The target is formate dehydrogenase from Methylobacterium.

Target sequence: MSEPPADAETFLAATDTIAALRSDLSPLEAGLLAGLSLKLAADTRSFARVFALEHALVLRALEILVDLGLLATTARNARTQRCHYEATEEGQMLLRALRSEAAREHSRNS

Starting minibinder sequence: PSPLERRLAEIRQTTADVRASLERELARLAAGLPPLAALEDPEGARKQKVKLSPDAQTRVLRRFLERYQEFDASLERRLNQ

In silico complex, binder last:
């Protein structure tokens, strides 16, 4: 099974699942995690372009996820403000729970 | 204020900024204008391999706006407890 193509519905479903697992996350914060899990973006400029969002708002959401210990910055370009990021161990646990919850939703319907 | 109260206030301010930005960008998409993120990073826009159509971007942004309204209402309930 190939990875699903990038599309709005798959992304939105992932953000909804993340919000159910962590109700303290804003929709944009859940979006950053979903985008990383679905391999849609791993830096703030790419995420902003894919989803037509202002880069400054993506940076603020990333800062919150870093403060929460879910993501870590791996590189930063001070001139462009672009930040590259990856999931921490705690973030990876959340993303594994996301994939597990998606699998349960399919099983529940069978 | 407590650390929890400070975090919730920051989330509410960020939520207001995000909702305003989403409405501005939705208006640009409806007018057929390029997204601000592409104008701010034209080299990245040319090299971008993952793309959503403007209609897909519109659906995501509208859904985010709905989710922020629900998120703000949830935070109001927590702050009032």
């Amino acid at each position: 099974m190939s990875e699903p193509p990038a599309d709005a519905e798959t992304f939105l479903a992932a953000t909804d699942t993340i919000a159910a697992l962590r109700s303290d996350l804003s929709p944009l914060e859940a979006g950053l995690l979903a985008g990383l899990s679905l391999k849609l973006a791993a830096d703030t400029r790419s995420f902003a372009r894919v989803f037509a969002l202002e880069h400054a708002l993506v940076l603020r959401a990333l800062e919150i996820l870093v403060d929460l210990g879910l993501l870590a910055t791996t590189a930063r370009n001070a001139r462009t403000q672009r930040c590259h990021y990856e999931a921490t161990e705690e973030g990876q646990m959340l993303l594994r729970a996301l994939r597990s919850e998606a699998a349960r939703e399919h099983s529940r319907n069978s | 204020p407590s650390p929890l109260e400070r975090r919730l206030a920051e989330i509410r301010q960020t939520t207001a900024d995000v909702r305003a930005s989403l409405e501005r960008e939705l208006a640009r998409l409806a007018a057929g204008l390029p997204p601000l993120a592409a104008l701010e990073d034209p080299e990245g826009a040319r090299k971008q391999k993952v793309k959503l159509s403007p209609d897909a971007q519109t659906r995501v942004l509208r859904r985010f706006l709905e989710r922020y309204q629900e998120f703000d209402a949830s935070l109001e309930r927590r702050l009032n407890q």

All structures and outcomes described here are computed predictions, not experimental measurements.

## Variant 1

The binder substitutions are A to E at position 38 and D to Q at position 72. A38 grazes target R49, and D72 has no stable partner. The variant ranks better and becomes the incumbent. Neither new residue engages the target, so any effect is probably indirect: binder D17 replaces V18 against target L57, and binder F64 reaches target L53.

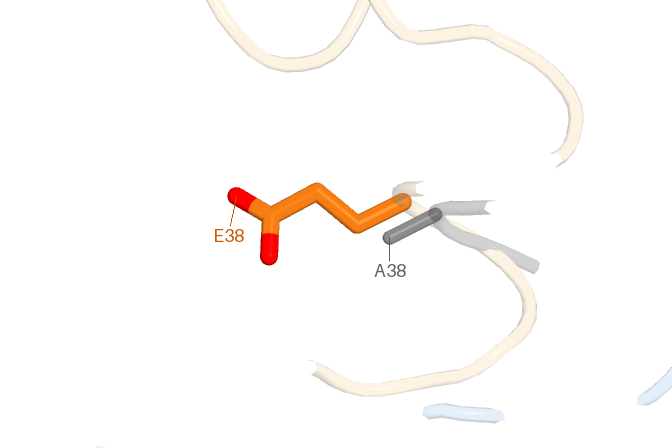
A to E at position 38, with the old side chain gray and the new one orange; target residues, blue in close-ups, are too distant to appear. Here and below, any dashes link polar atoms that lie close in one sampled model; the discussion ignores those that don't recur across predictions.

## Variant 2

V to T at position 60 alters a helix 4 residue resting against target A8, F11, L12 and F51. The ranking is essentially unchanged, and the incumbent stays. Threonine keeps only target F11 and F51, but its valine-like shape may suffice.

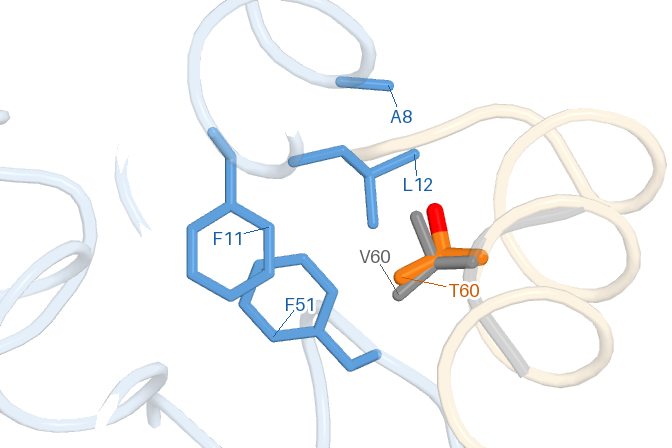
V to T at position 60, with target A8, F11, L12 and F51.

## Variant 3

This variant combines R to N at position 7, G to Y at position 44 and Q to D at position 57. R7 hydrogen-bonds to the target's D24 backbone and pairs with its E29; G44 skims target R49; Q57 bonds to the target backbone at R49 and V50. The modelled interface deteriorates sharply. N7 disengages, Y44 meets target V50, and D57 lies against target F51. Aspartate cannot donate glutamine's hydrogen bonds, which may contribute.

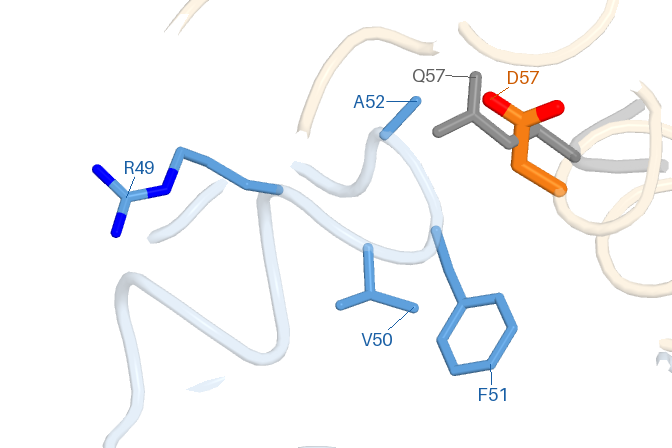
Q to D at position 57, with target R49, V50, F51 and A52.

## Variant 4

Q to A at position 48 shortens a loop residue that hydrogen-bonds to target R49. The variant ranks level with the incumbent. Alanine scarcely reaches that arginine, suggesting the bond is dispensable.

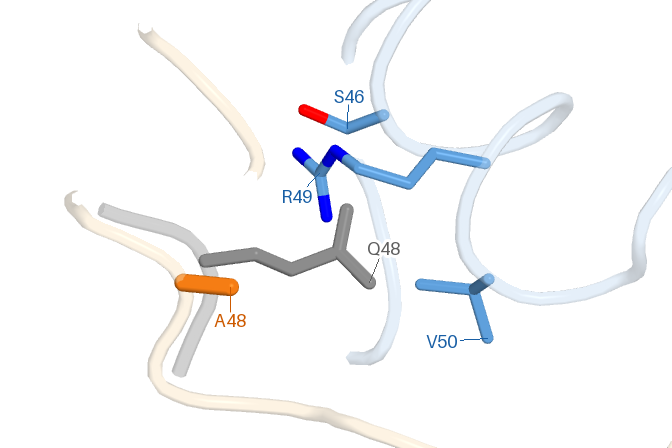
Q to A at position 48, with target S46, R49 and V50.

## Variant 5

R to K at position 7 replaces the helix 1 link to target D24 and E29. The design is predicted to bind more weakly. Lysine only brushes target E29 and I64. Since charge is preserved, arginine's reach and hydrogen-bonding geometry probably matter here.

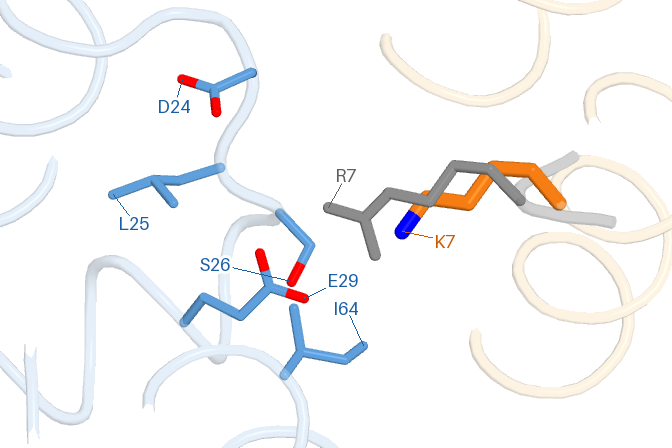
R to K at position 7, with target D24, E29 and I64.

## Variant 6

Here R to F at position 7 accompanies Q to E at position 57 and R to V at position 59. The old residues bond, respectively, to target D24 and E29, target R49 and V50, and target E9. The variant ranks far lower. F7 has no stable partner, E57 keeps only packing against target A52, and V59 grazes target L12. The combined loss of polar bonds is a plausible cause.

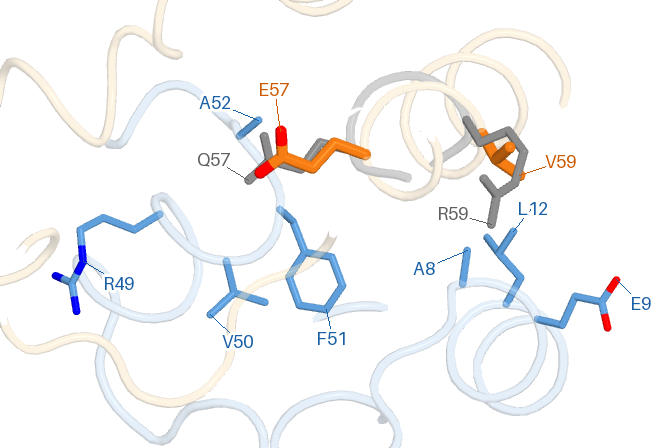
Q to E at position 57 and R to V at position 59, with target E9, L12, R49, V50 and A52.

## Variant 7

L to H at position 36 changes a helix 2 residue with no lasting target contact. The ranking hardly moves. Histidine likewise stays clear, which may explain the tolerance despite some reshuffling of helix 1 contacts.

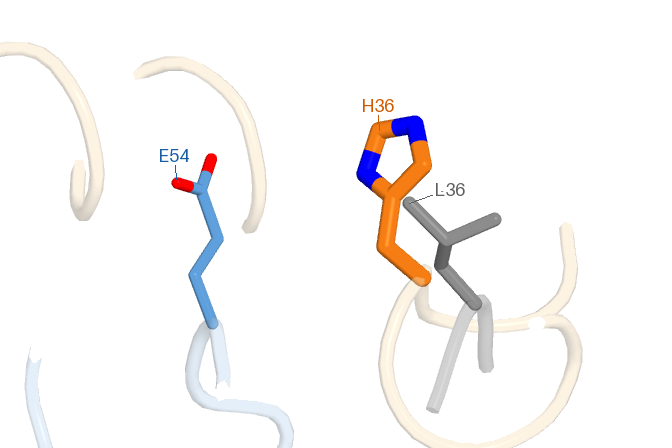
L to H at position 36, with target E54.

## Variant 8

Helix 4 receives F to H at position 64 and F to E at position 71. F64 contacts target F11, P27, L28 and L53, while F71 covers target D24 through P27. The variant ranks about the same. H64 retains only target L28, E71 disengages, and binder R7 loses its bonds. The contacts do not explain why this costs so little.

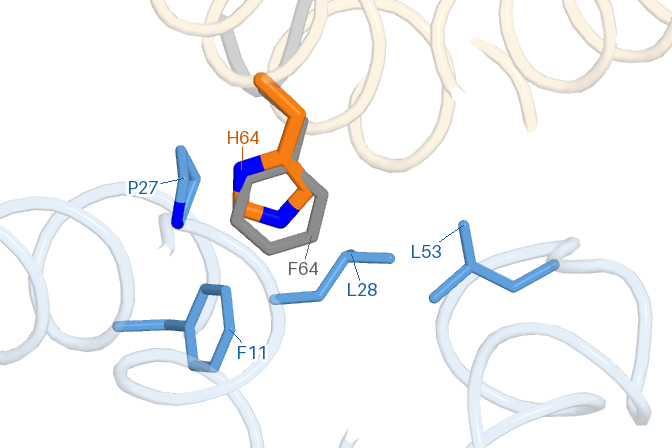
F to H at position 64, with target F11, P27, L28 and L53.

## Variant 9

The substitutions are R to P at position 59, L to T at position 61 and Y to R at position 68. R59 pairs with target E9, and L61 touches target L53. Y68 lies across target S26 through L28, hydrogen-bonding at both ends. The variant ranks far worse. No reliable binding arrangement emerges, so new contacts cannot be assigned. Proline may distort helix 4, though all three changes could contribute.

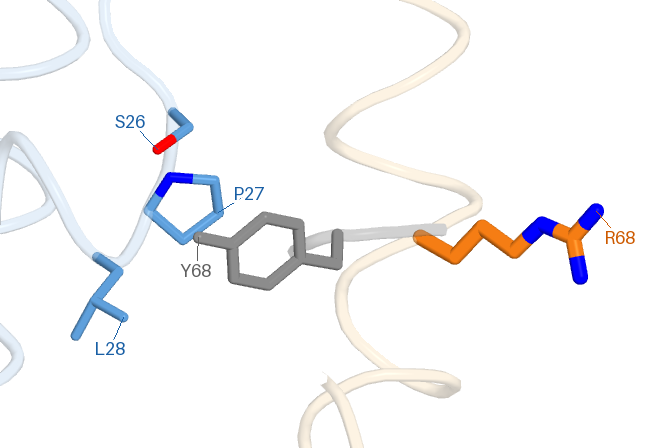
Y to R at position 68, with the variant overlaid on the earlier pose beside target S26, P27 and L28.

## Variant 10

L to F at position 22, K to R at position 51 and E to R at position 70 all replace residues lacking stable target contacts. The modelled interface improves, and all three pass into the new incumbent. Only R51 reaches the target, lightly, at A6. The benefit may be indirect, as binder T14 gains a hydrogen bond to target R60, and binder V18 and P35 settle against target L57 and A52.

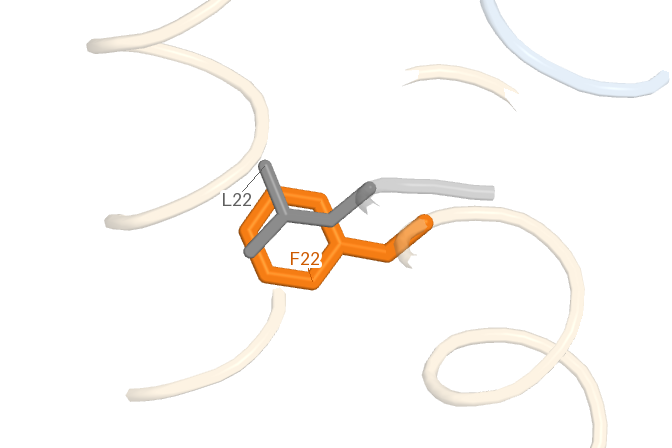
L to F at position 22, with no target residue near enough to draw.

## Variant 11

This variant carries E to D at position 10, Q to T at position 48 and F to R at position 71. E10 skims target I64, Q48 bonds to target R49, and F71 covers target D24 through P27. It ranks alongside the incumbent. D10 loses contact, T48 only brushes target R49, and R71 rests on target S26, suggesting these positions tolerate reduced contact.

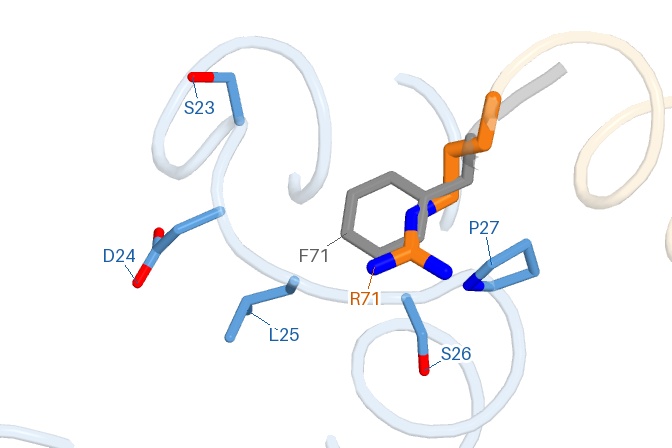
F to R at position 71, with target S23 through P27.

## Variant 12

D to A at position 41 joins A to L at position 45 and Y to L at position 68. D41 forms salt bridges with target R49 and R82, A45 grazes target R49, and Y68 bonds to target S26 and L28. The design ranks lower. A41 and L45 make no stable contact, and L68 keeps only target P27. Losing either the carboxylate or the tyrosine's ring and hydroxyl could account for this.

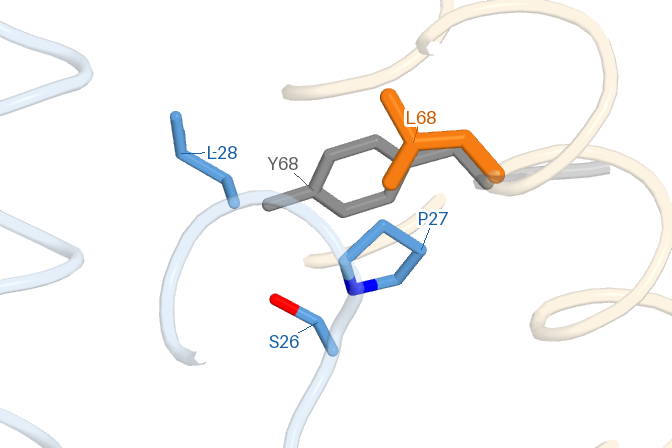
Y to L at position 68, with target S26, P27 and L28.

## Variant 13

The substitutions are L to K at position 52, a loop residue against target V50 and F51, and Y to V at position 68, which faces target S26 through L28. The variant is predicted to bind far more weakly. The binder shifts, leaving K52 in marginal contact with target R49 and V50, and V68 with target P27. Lysine probably suits the nonpolar patch poorly, and valine cannot reproduce tyrosine's bonds.

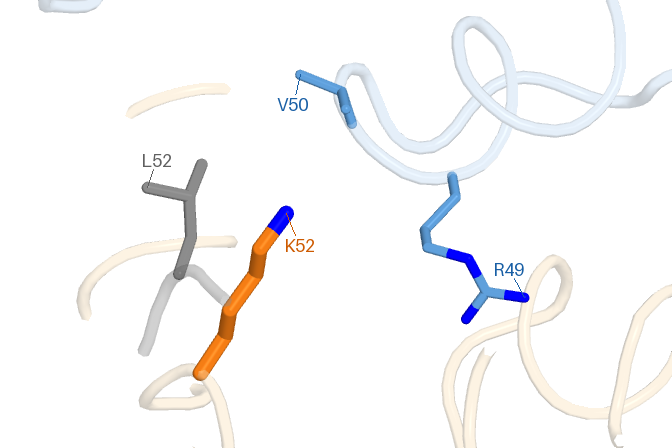
L to K at position 52, with the old binder overlaid on the new pose beside target R49 and V50.

## Variant 14

E to M at position 10 and I to G at position 11 accompany D to R at position 41. E10 and I11 lightly touch target I64 and S26, respectively; D41 pairs with target R49 and R82. The modelled interface deteriorates markedly. M10 lies against target I64, G11 loses contact, and R41 brings positive charge close to target R49. Repulsion is a likely contributor, and glycine may also destabilize helix 1.

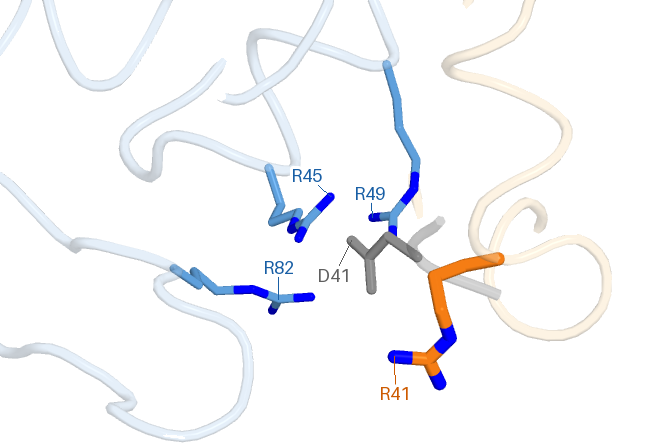
D to R at position 41, with target R45, R49 and R82.

## Variant 15

Q to A at position 48 recurs on the present incumbent, where glutamine still bonds to target R49. No appreciable change in rank follows. Alanine keeps only a glancing contact, and binder A37 and G44 also release that arginine, suggesting these interactions add little.

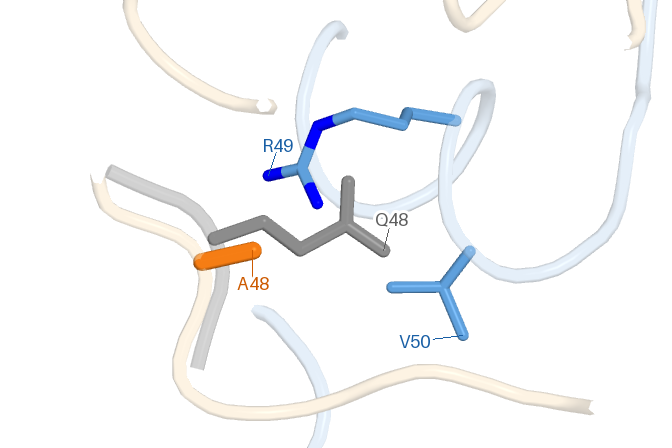
Q to A at position 48, with target R49 and V50.

## Variant 16

This variant has R to N at position 7, R to V at position 67 and F to N at position 71. R7 bonds to target D24 and E29, R67 bonds to target T15 and D16, and F71 covers target D24 through P27. It ranks roughly level. N7 disengages, V67 retains target P27, and N71 just reaches it. The contacts leave this tolerance unexplained, but R7 is evidently not always required.

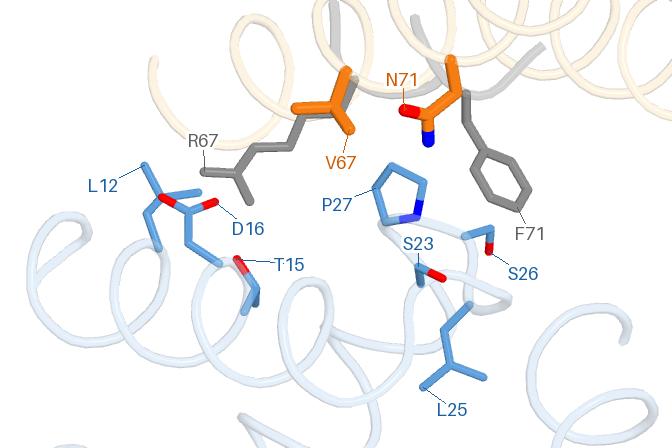
R to V at position 67 and F to N at position 71, with target T15, D16, S26 and P27.

## Variant 17

R to L at position 7 and F to L at position 71 alter two residues that together engage target D24 through P27 and E29. The design ranks far lower. Neither leucine holds a contact. That loss alone is an insufficient explanation, because variant 16 gives up much the same interactions without falling.

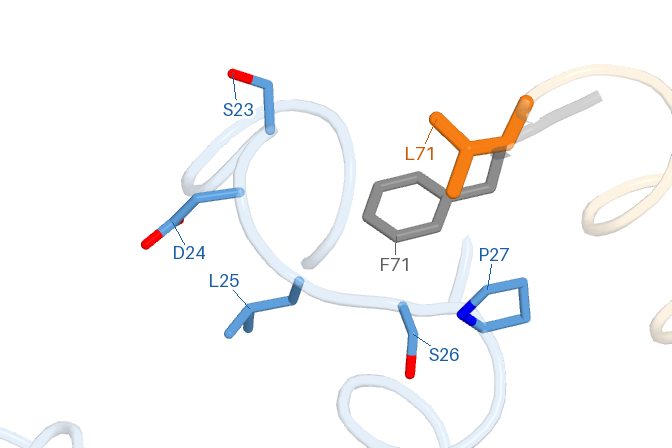
F to L at position 71, with target S23 through P27.

## Variant 18

E to Y at position 25 replaces a helix 1 residue that only skims target A52. The variant is predicted to bind more tightly and becomes the incumbent. Tyrosine rests against that alanine, whose methyl group probably suits an aromatic ring better than a carboxylate. Removing negative charge near target E54 may also help.

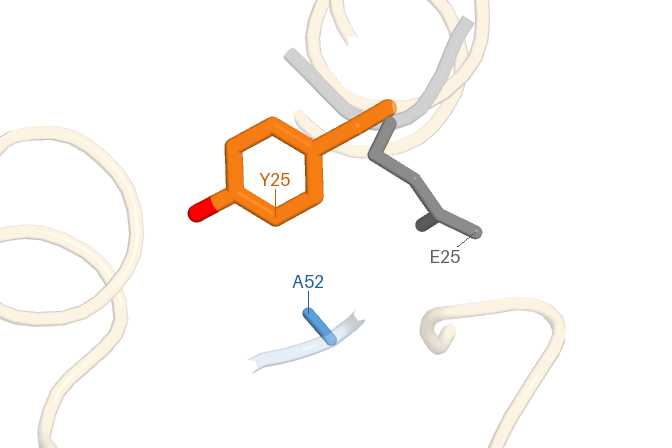
E to Y at position 25, with target A52.

## Variant 19

The substitutions are E to D at position 10, which now lies against target I64, and R to K at position 51, now without a stable partner. The ranking holds steady, and the incumbent remains. Neither shorter side chain engages the target, so the lost contact appears minor.

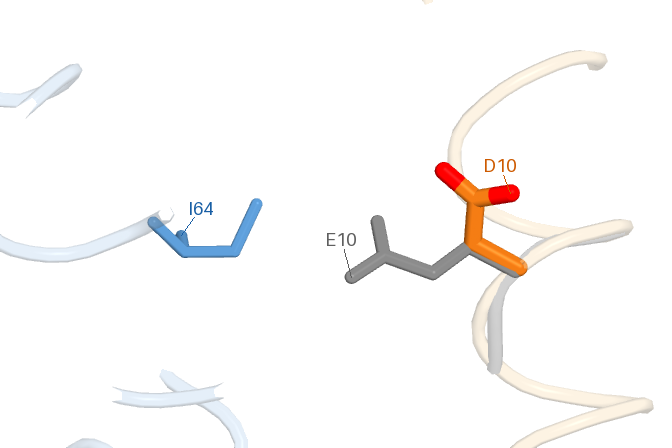
E to D at position 10, with target I64.

## The final design and what the predictions favor

Variant 18 is the best overall and ranks far higher than the starting design. It carries the new binder residues F22, Y25, E38, R51, R70 and Q72.

Final sequence: PSPLERRLAEIRQTTADVRASFERYLARLAAGLPPLAELEDPEGARKQKVRLSPDAQTRVLRRFLERYQRFQASLERRLNQ

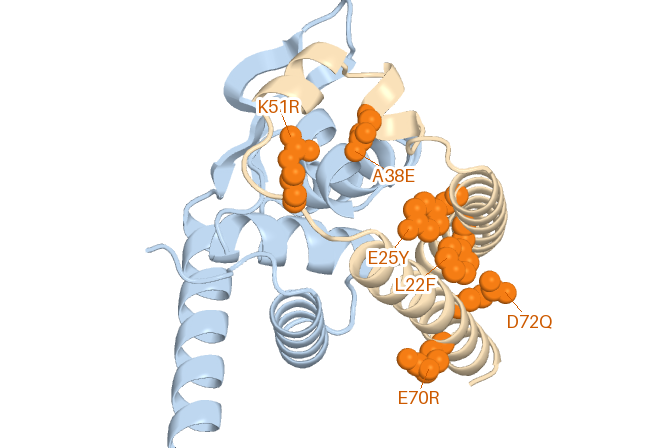
The whole final complex, with the target pale blue, the binder pale orange and side chains that differ from the start as orange spheres.

The predictions favor a largely nonpolar centre, with binder L52, V60, L61 and F64 covering target F11, L12, L28, V50, F51 and L53. Around it, charges are complementary: binder E40 and D41 face target R45, R49 and R82, while binder D17 and R24 pair with target R60 and E54.

Single substitutions support tyrosine over glutamate at binder position 25 and arginine over lysine at position 7, although one combination loses R7 without penalty. Evidence from combined substitutions is less direct. It favors an acid at 41, a nonpolar side chain at 52, a hydrogen-bond donor such as glutamine at 57, and tyrosine at 68. Binder positions 36 and 48 accept the changes tried, as does 60 with threonine, and 64, 67 and 71 tolerate replacement in some combinations.

The predictions argue against positive charge at binder positions 41 and 52, acids at 57, replacement of Y68, and proline or glycine within the contacting helices, with the caution that each is tested only alongside other substitutions.